The target, an anti-sigma factor antagonist from Streptomycetaceae, poses a problem of mixed chemistry. Its largely helical site sets greasy side chains beside polar and charged groups, so a binder must cover the former without stripping water from the latter and leaving them unpaired.

Target sequence: MDRGTVGSTNRGRLRVGVRTVGHSEVLTPAGELDHHTADLLREPLEEAIAQGRTRLVVDCSELEFCDSTGLNVLLGARLKAEEVGGTVHLVAMQPVVARVFEITGAEAVFTLHDSLDTALCD

Starting nanobody: EVQLVESGGGLVQPGGSLTLSCAASGSISSSDAVAWYRQAPGKKRELVAGITSDGFTNYADSVKGRFTISRDNAKNSVYLQMNSLRAEDTAVYYCAVINFRNPDDIHWGQGTLVTVSS

Co-folded model of the target and the binder:
């Protein structure tokens, strides 16, 4: 179970909050998104898409690290959302993660917001 | 510390092609991403193309469909195939190796000049 908490073999901890706000599904990853934790974000993103939610908002304000596996989770979610006419918005990236997105060019393929309020306002 | 040496730059006419190469002194297989940047005189260095260890590629809009990045881990090399070159592609091109744990600690090459002029 990748949603485990304290006490087991944990080489990177990620918690993902999920809530619905109006027409948006808001996912809040906290911690490190990497090959150990990727499913903890991938699964709720894919579930939201499968349930017909078309506006996905990933609140990155507590996301401390993102590796290439984490980038692939977000890119995969964008592709799946677009197949059904949806969008993926990224919010409030911390400087280290924002630098990774800048260096890799990944920021160009997402809708980016400085704040959750902006992302939730159409 | 990885050292990077770019080659393949030169003078080319508009519509022409060049292949840039970046040879690394150490293994690039342990890096999270490798990228090409460019800098025209008086302008900021900008990302041209990147490739992650998992094979994800990304391109600046201005080069999409014309440029292709690739890597060969066995040769410790990264390549940029540039087709349909335009005057605005004139710049010094830099190879970069990025570790996502320390993304501000970029290892840059010395650059290779590409001039697109008739």
């Amino acid at each position: 179970m990748d949603r485990g908490t304290v006490g087991s073999t944990n080489r990177g901890r990620l918690r993902v909050g999920v809530r619905t706000v109006g027409h948006s599904e808001v996912l809040t990853p906290a911690g490190e998104l990497d090959h150990h934790t990727a499913d903890l974000l991938r699964e709720p993103l894919e579930e939201a898409i499968a349930q017909g939610r078309t506006r996905l908002v990933v609140d990155c304000s507590e996301l401390e690290f993102c590796d290439s596996t984490g980038l692939n989770v977000l890119l995969g979610a964008r592709l799946k959302a677009e197949e059904v006419g949806g969008t993926v918005h990224l919010v409030a990236m911390q400087p280290v993660v924002a630098r990774v997105f800048e260096i890799t060019g990944a920021e160009a393929v997402f809708t980016l917001h400085d704040s959750l309020d902006t992302a939730l306002c159409d | 510390e990885v050292q990077l040496v770019e080659s393949g730059g030169g003078l080319v006419q508009p519509g022409g092609s060049l292949t840039l190469s970046c040879a690394a002194s150490g293994s690039i297989s342990s890096s999270d991403a490798v990228a090409w940047y460019r800098q025209a005189p008086g302008k900021k260095r900008e990302l041209v193309a990147g490739i992650t260890s998992d094979g994800f590629t990304n391109y600046a809009d201005s080069v999409k469909g014309r440029f292709t990045i690739s890597r060969d881990n066995a040769k410790n090399s990264v390549y940029l195939q540039m087709n349909s070159l335009r005057a605005e592609d004139t710049a010094v091109y830099y190879c970069a190796v990025i570790n996502f744990r320390n993304p501000d600690d970029i290892h840059w090459g010395q650059g290779t000049l590409v001039t697109v002029s008739s």

Every structure and every verdict on binding here comes from prediction, not measurement. Numbering is sequential along each chain, with no antibody scheme applied. All changes are to the binder, and each is made on the working design, the best so far.

## Design 1

Problem: In the binder's CDR3 loop, I98 rests on target I103, while R101 forms a salt bridge with target E32 and lies against F65. What do I98F and R101N do together?

Solution: Computed binding goes down sharply, and the model finds no reliable placement. Losing the charge pair is a plausible cause, but the bulkier F98 may contribute.

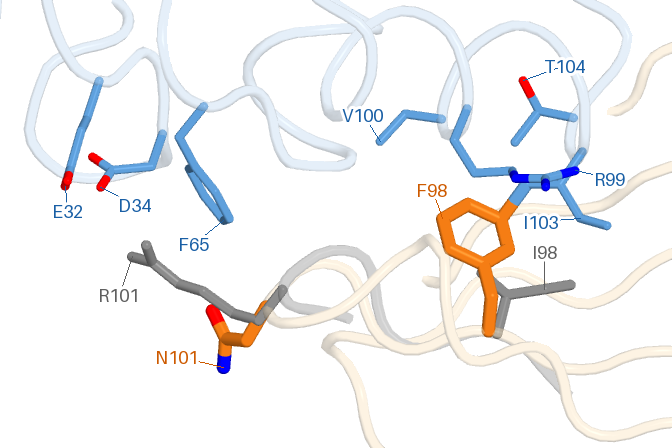
I98F and R101N near target E32, F65 and I103, with old side chains gray, new ones orange and target residues blue. Throughout, dashed lines are the polar contacts of just the one model drawn; the description keeps to bonds found in a majority of the models.

## Design 2

Problem: What if R101Y alone replaces the arginine that meets target E32 and F65?

Solution: Predicted affinity decreases. The pose is uncertain, but chemistry suggests that tyrosine, though able to lie against a ring, cannot replace arginine's attraction to glutamate.

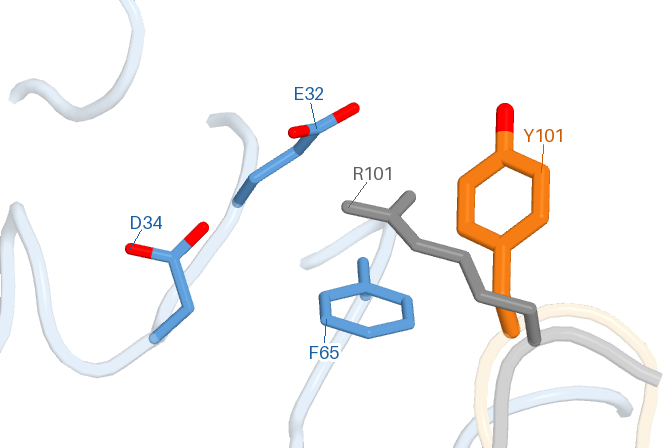
R101Y beside target E32, D34 and F65.

## Design 3

Problem: Binder S53, in CDR2, hydrogen-bonds to target S68. Binder F100, in CDR3, nestles among target F65, D67, S68, L71, V100 and T104. How do S53Y and F100L fare?

Solution: The pair scores below the working design. With no trustworthy pose, the cost could lie in either the lost serine bond or the missing phenyl ring.

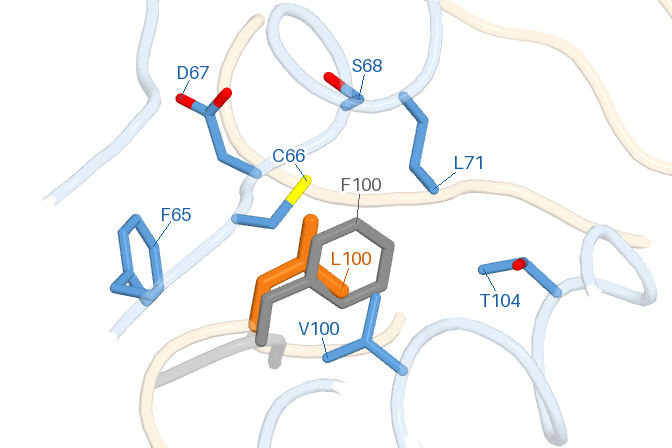
F100L among target F65, D67, S68, L71, V100 and T104.

## Design 4

Problem: What does F100V do by itself in that same broad patch?

Solution: It is far less likely to bind, by the model, and no dependable pose emerges. Short, branched valine probably cannot span the surface that phenylalanine covers.

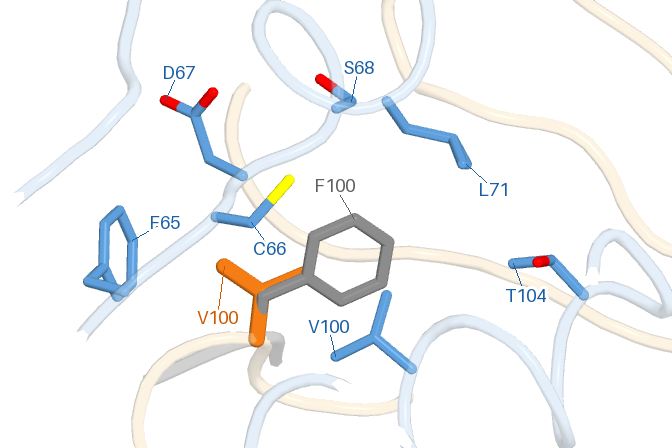
F100V with target F65, D67, L71 and V100.

## Design 5

Problem: R101L puts a hydrocarbon where arginine meets target E32 and F65. What follows?

Solution: The change is predicted to diminish binding, and the placement is unresolved. Every neutral replacement tried here loses ground, suggesting that the charge matters. The starting nanobody remains the working design.

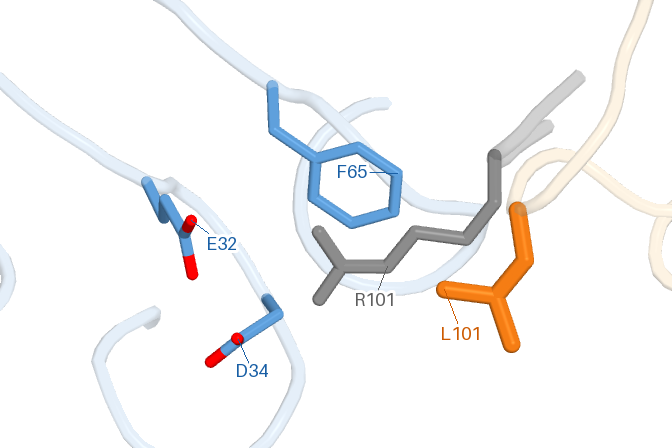
R101L near target E32, D34 and F65.

## Design 6

Problem: In the binder's CDR2, T52 only grazes target S68, and G55 has no lasting contact. What comes of T52I with G55L?

Solution: Computed binding goes up, and both changes are kept. I52 meets target T104, while L55 lies against target N72 and L75 and hydrogen-bonds to N72 through its backbone. The added packing seems to outweigh the lost bond from binder S53 to target S68, though neither change can be credited alone.

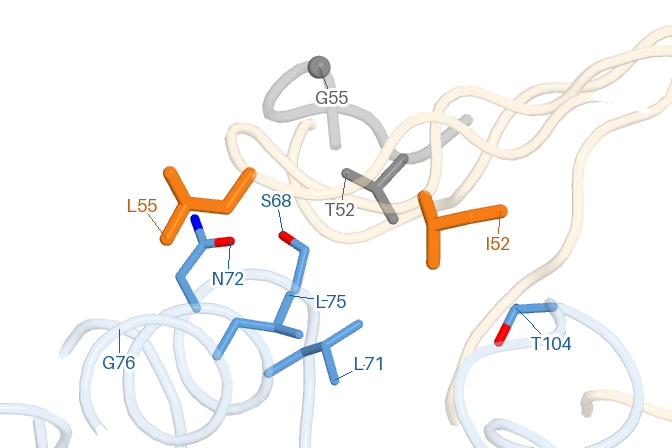
T52I and G55L facing target S68, N72, L75 and T104.

## Design 7

Problem: Binder N58, in CDR2, hydrogen-bonds to the backbone of target T104. How does N58R compare?

Solution: Predicted affinity increases, so R58 joins the working design. Arginine keeps the bond and also leans on T104, its long chain apparently supplying packing as well as a donor. Binder P103 meanwhile trades contact with target R99 for I103.

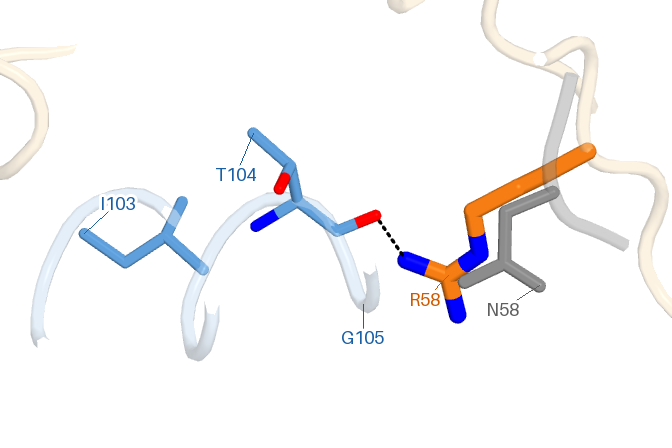
N58R alongside target I103, T104 and G105.

## Design 8

Problem: In CDR2, the backbone of binder D54 bonds to target N72, and binder F56 covers target L75, G105 and A106. What is the effect of D54L with F56W?

Solution: This design scores below the working design. W56 additionally reaches target T104 and V109, but L54 merely brushes N72 and the backbone bond disappears. Wider coverage may not repay that loss.

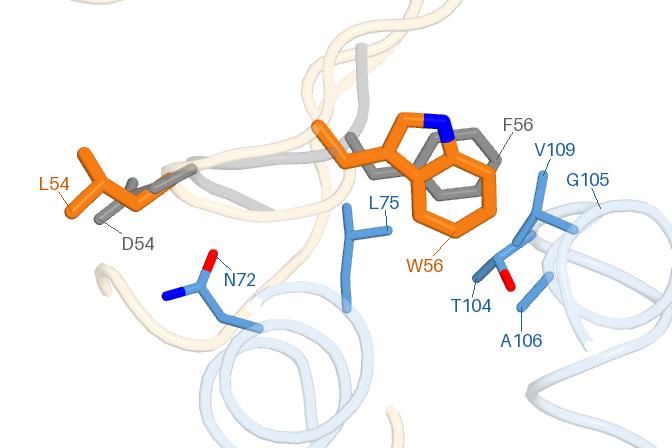
D54L and F56W near target N72, L75, A106 and V109.

## Design 9

Problem: Binder S31, in CDR1, now hydrogen-bonds to target H35, D67 and S68, while binder F100 still fills the patch around target F65 and L71. What happens with S31I and F100L?

Solution: Computed binding goes down. I31 finds no stable partner, and L100 touches only target D67 and L71. The binder shifts, breaking bonds to target N72 and T104. Either change could have loosened its seating.

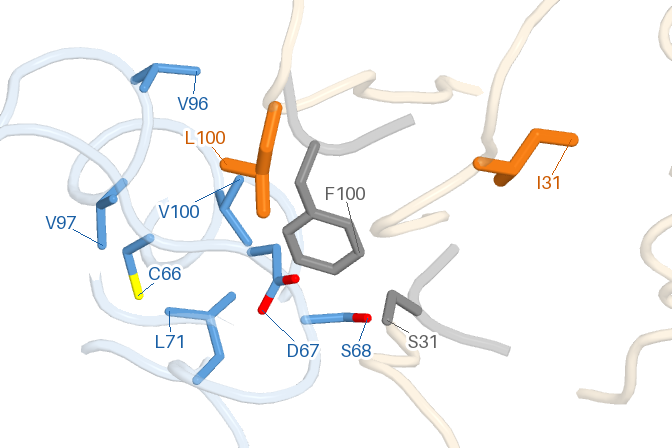
S31I and F100L with target D67, S68, L71 and V100.

## Design 10

Problem: How does F100M fare in place of the ring touching target F65, D67, S68, L71, V100 and T104?

Solution: Predicted affinity is about unchanged, and the working design retains F100. Methionine still reaches target F65, D67 and T104. Its long, flexible chain may bridge this patch better than branched leucine or valine.

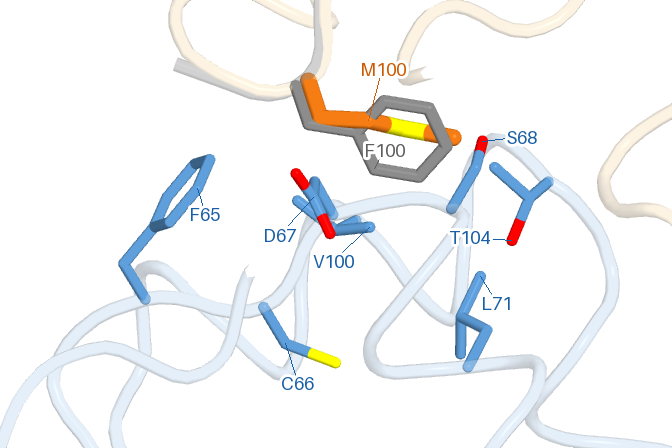
F100M amid target F65, D67, S68 and T104.

## Design 11

Problem: D54Y and F56W alter the residue bonded to target N72 and the ring on target L75, G105 and A106. What results?

Solution: The pair is predicted to diminish binding greatly. Y54 presses on target N72 without the backbone bond, W56 adds target V109, and binder L55 leaves target L75. Larger rings may distort CDR2, but since both designs that replace D54 also carry W56, the blame cannot be divided.

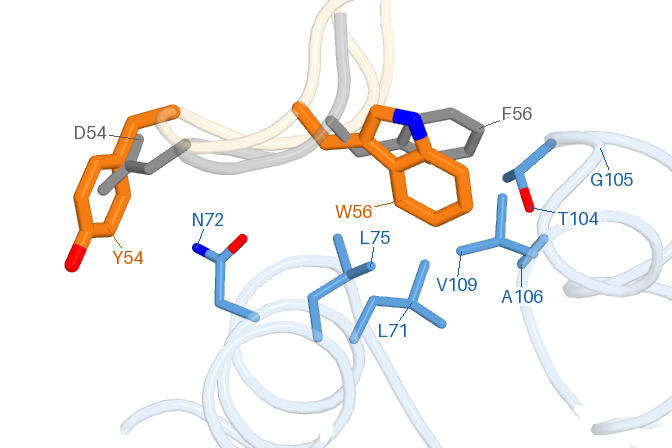
D54Y and F56W beside target N72, L75, A106 and V109.

## Design 12

Problem: Binder S31 bonds to target H35, D67 and S68, and binder F100 stretches between target F65 and T104. What about S31Y with F100V?

Solution: The result scores far below the working design. Y31 makes no persistent contact, V100 keeps only target D67, S68 and V100, and the binder moves, pulling its F56 off target G105 and A106. Giving up both a polar network and a broad ring probably unseats it.

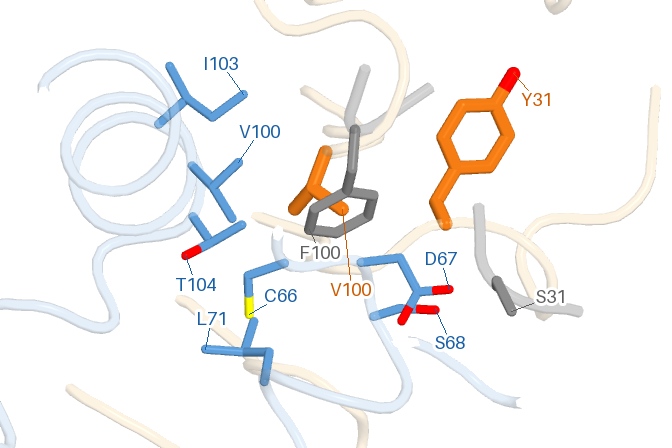
S31Y and F100V near target D67, S68 and V100.

## Design 13

Problem: Neither I98 nor N102 in the working design's CDR3 touches the target consistently. What do I98Y and N102Q bring?

Solution: This design is more likely to bind, by the model, and both changes carry forward. Y98 lies on target I103 and T104, and binder P103 gains target V96 and R99. Q102 still lacks a steady partner, so the contacts point toward tyrosine, but an effect of glutamine on loop shape cannot be excluded.

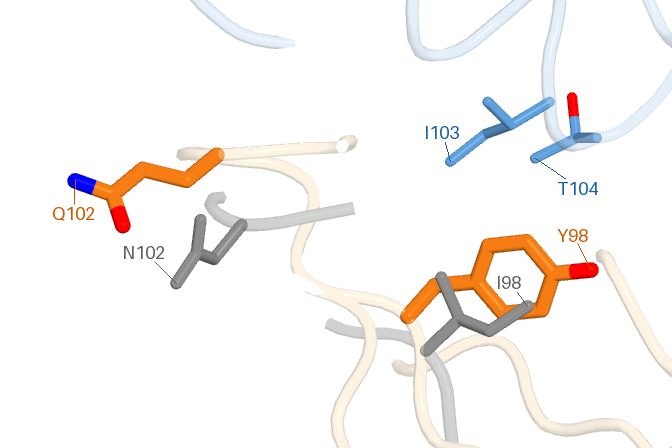
I98Y and N102Q with target I103 and T104.

## Design 14

Problem: Binder A33, in CDR1, just skims target S68. How does the model respond to A33F?

Solution: Predicted affinity decreases steeply. F33 reaches target I103 and T104, but target S68 loses hydrogen bonds to the backbones of binder S31 and I52, as well as contact with binder S53. The ring likely props the loops away from these partners.

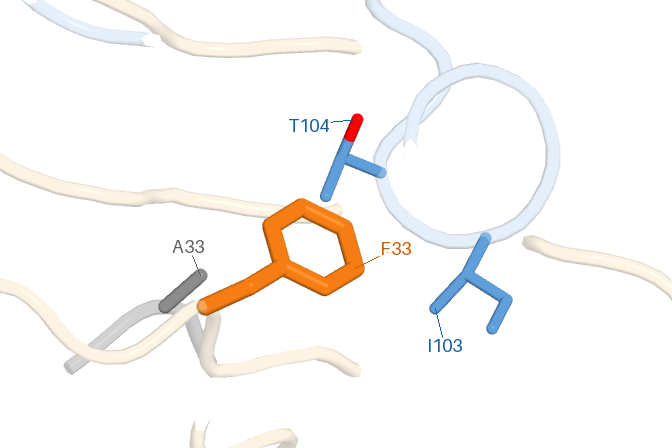
A33F near target I103 and T104, with the old binder laid onto the new pose.

## Design 15

Problem: Binder Y98 covers target I103 and T104, and binder P103 sits against target V96, R99, V100 and I103. Where do Y98N and P103A lead?

Solution: Computed binding goes down a long way. N98 touches target I103 and bonds to the backbone of R99, but A103 holds no regular contact, and the shifted binder loses bonds to target S68. Shrinking both residues probably leaves too little surface against this helix.

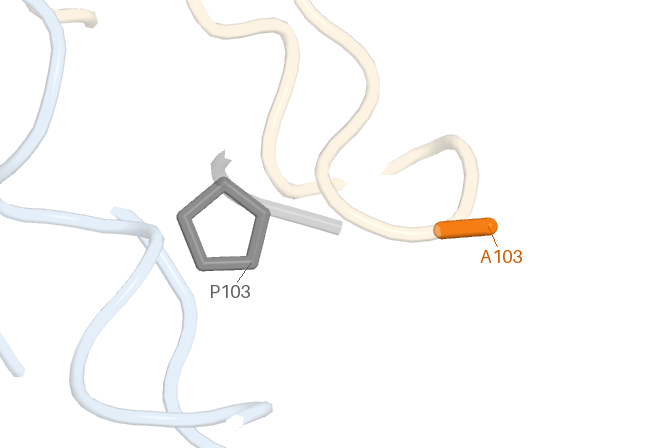
P103A, with the old binder overlaid on the new pose and no target residue near enough to draw.

## Design 16

Problem: Binder F100 now contacts target F65, D67, S68, V100 and T104. What does F100L do unaccompanied?

Solution: It is predicted to diminish binding severely. Leucine retains only target F65 and V100, the pose moves, and backbone bonds from binder S31 and I52 to target S68 vanish. The ring appears to help position the other loops.

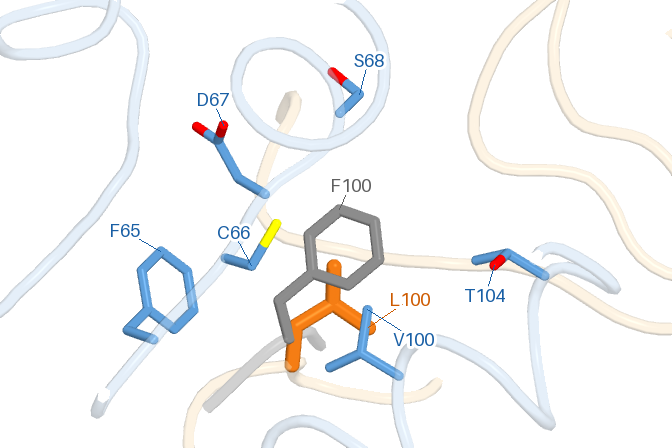
F100L among target F65, D67, S68, V100 and T104.

## Design 17

Problem: Binder R58 leans on target T104 and bonds to its backbone. What happens when R58N restores the original residue?

Solution: The reversion scores far below the working design. N58 bonds to the backbones of target T104 and G105, but the packing at this position goes and the binder resettles, losing bonds to target S68. As in design 7, arginine's reach seems to suit this position better.

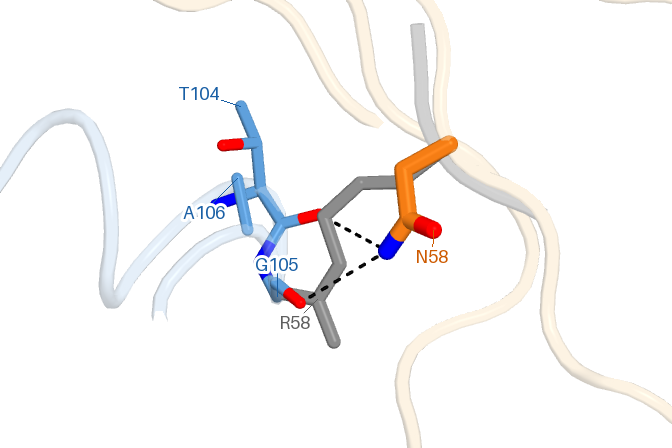
R58N by target T104, G105 and A106, with the old binder superimposed on the new pose.

## What the target wants

The best overall is design 13, which carries T52I, G55L, N58R, I98Y and N102Q. It scores far above the start, and its interface is predicted with confidence.

Final sequence: EVQLVESGGGLVQPGGSLTLSCAASGSISSSDAVAWYRQAPGKKRELVAGIISDLFTRYADSVKGRFTISRDNAKNSVYLQMNSLRAEDTAVYYCAVYNFRQPDDIHWGQGTLVTVSS

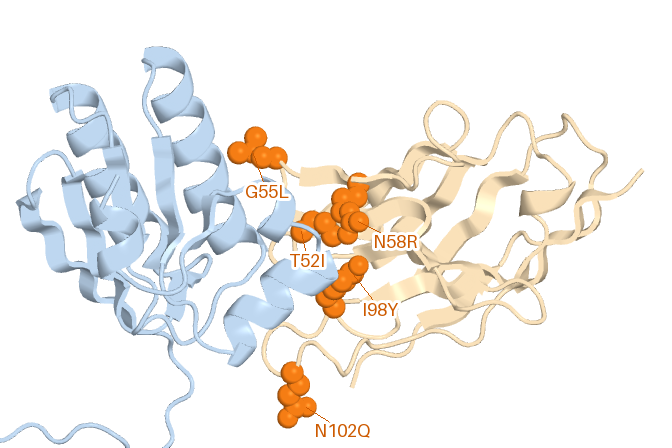
The whole final complex, with the target pale blue, the binder pale orange and side chains that differ from the start as orange spheres.

The predictions favor a CDR3 that covers the greasy surface broadly: Y98 over target I103 and T104, P103 against target V96 and V100, and F100 spanning target F65 to T104, with methionine comparable where tried. Complementary charges flank this packing, pairing binder R101 with target E32 and binder D104 with target R99, although D104 is never varied.

In CDR2 they favor hydrophobic I52, L55 and F56 against target T104 and L75, and the long donor R58 at the backbone of target T104. Small binder residues at 31 and 33 and the retained D54 accompany close backbone bonds to target S68 and N72.

They disfavor neutralizing binder position 101, placing leucine or valine at 100, shrinking 98 and 103 together, shortening 58, and adding bulk at 33 or jointly at 54 and 56. New contacts tend not to raise predicted affinity when they cost the binder's backbone bonds to target S68 and N72.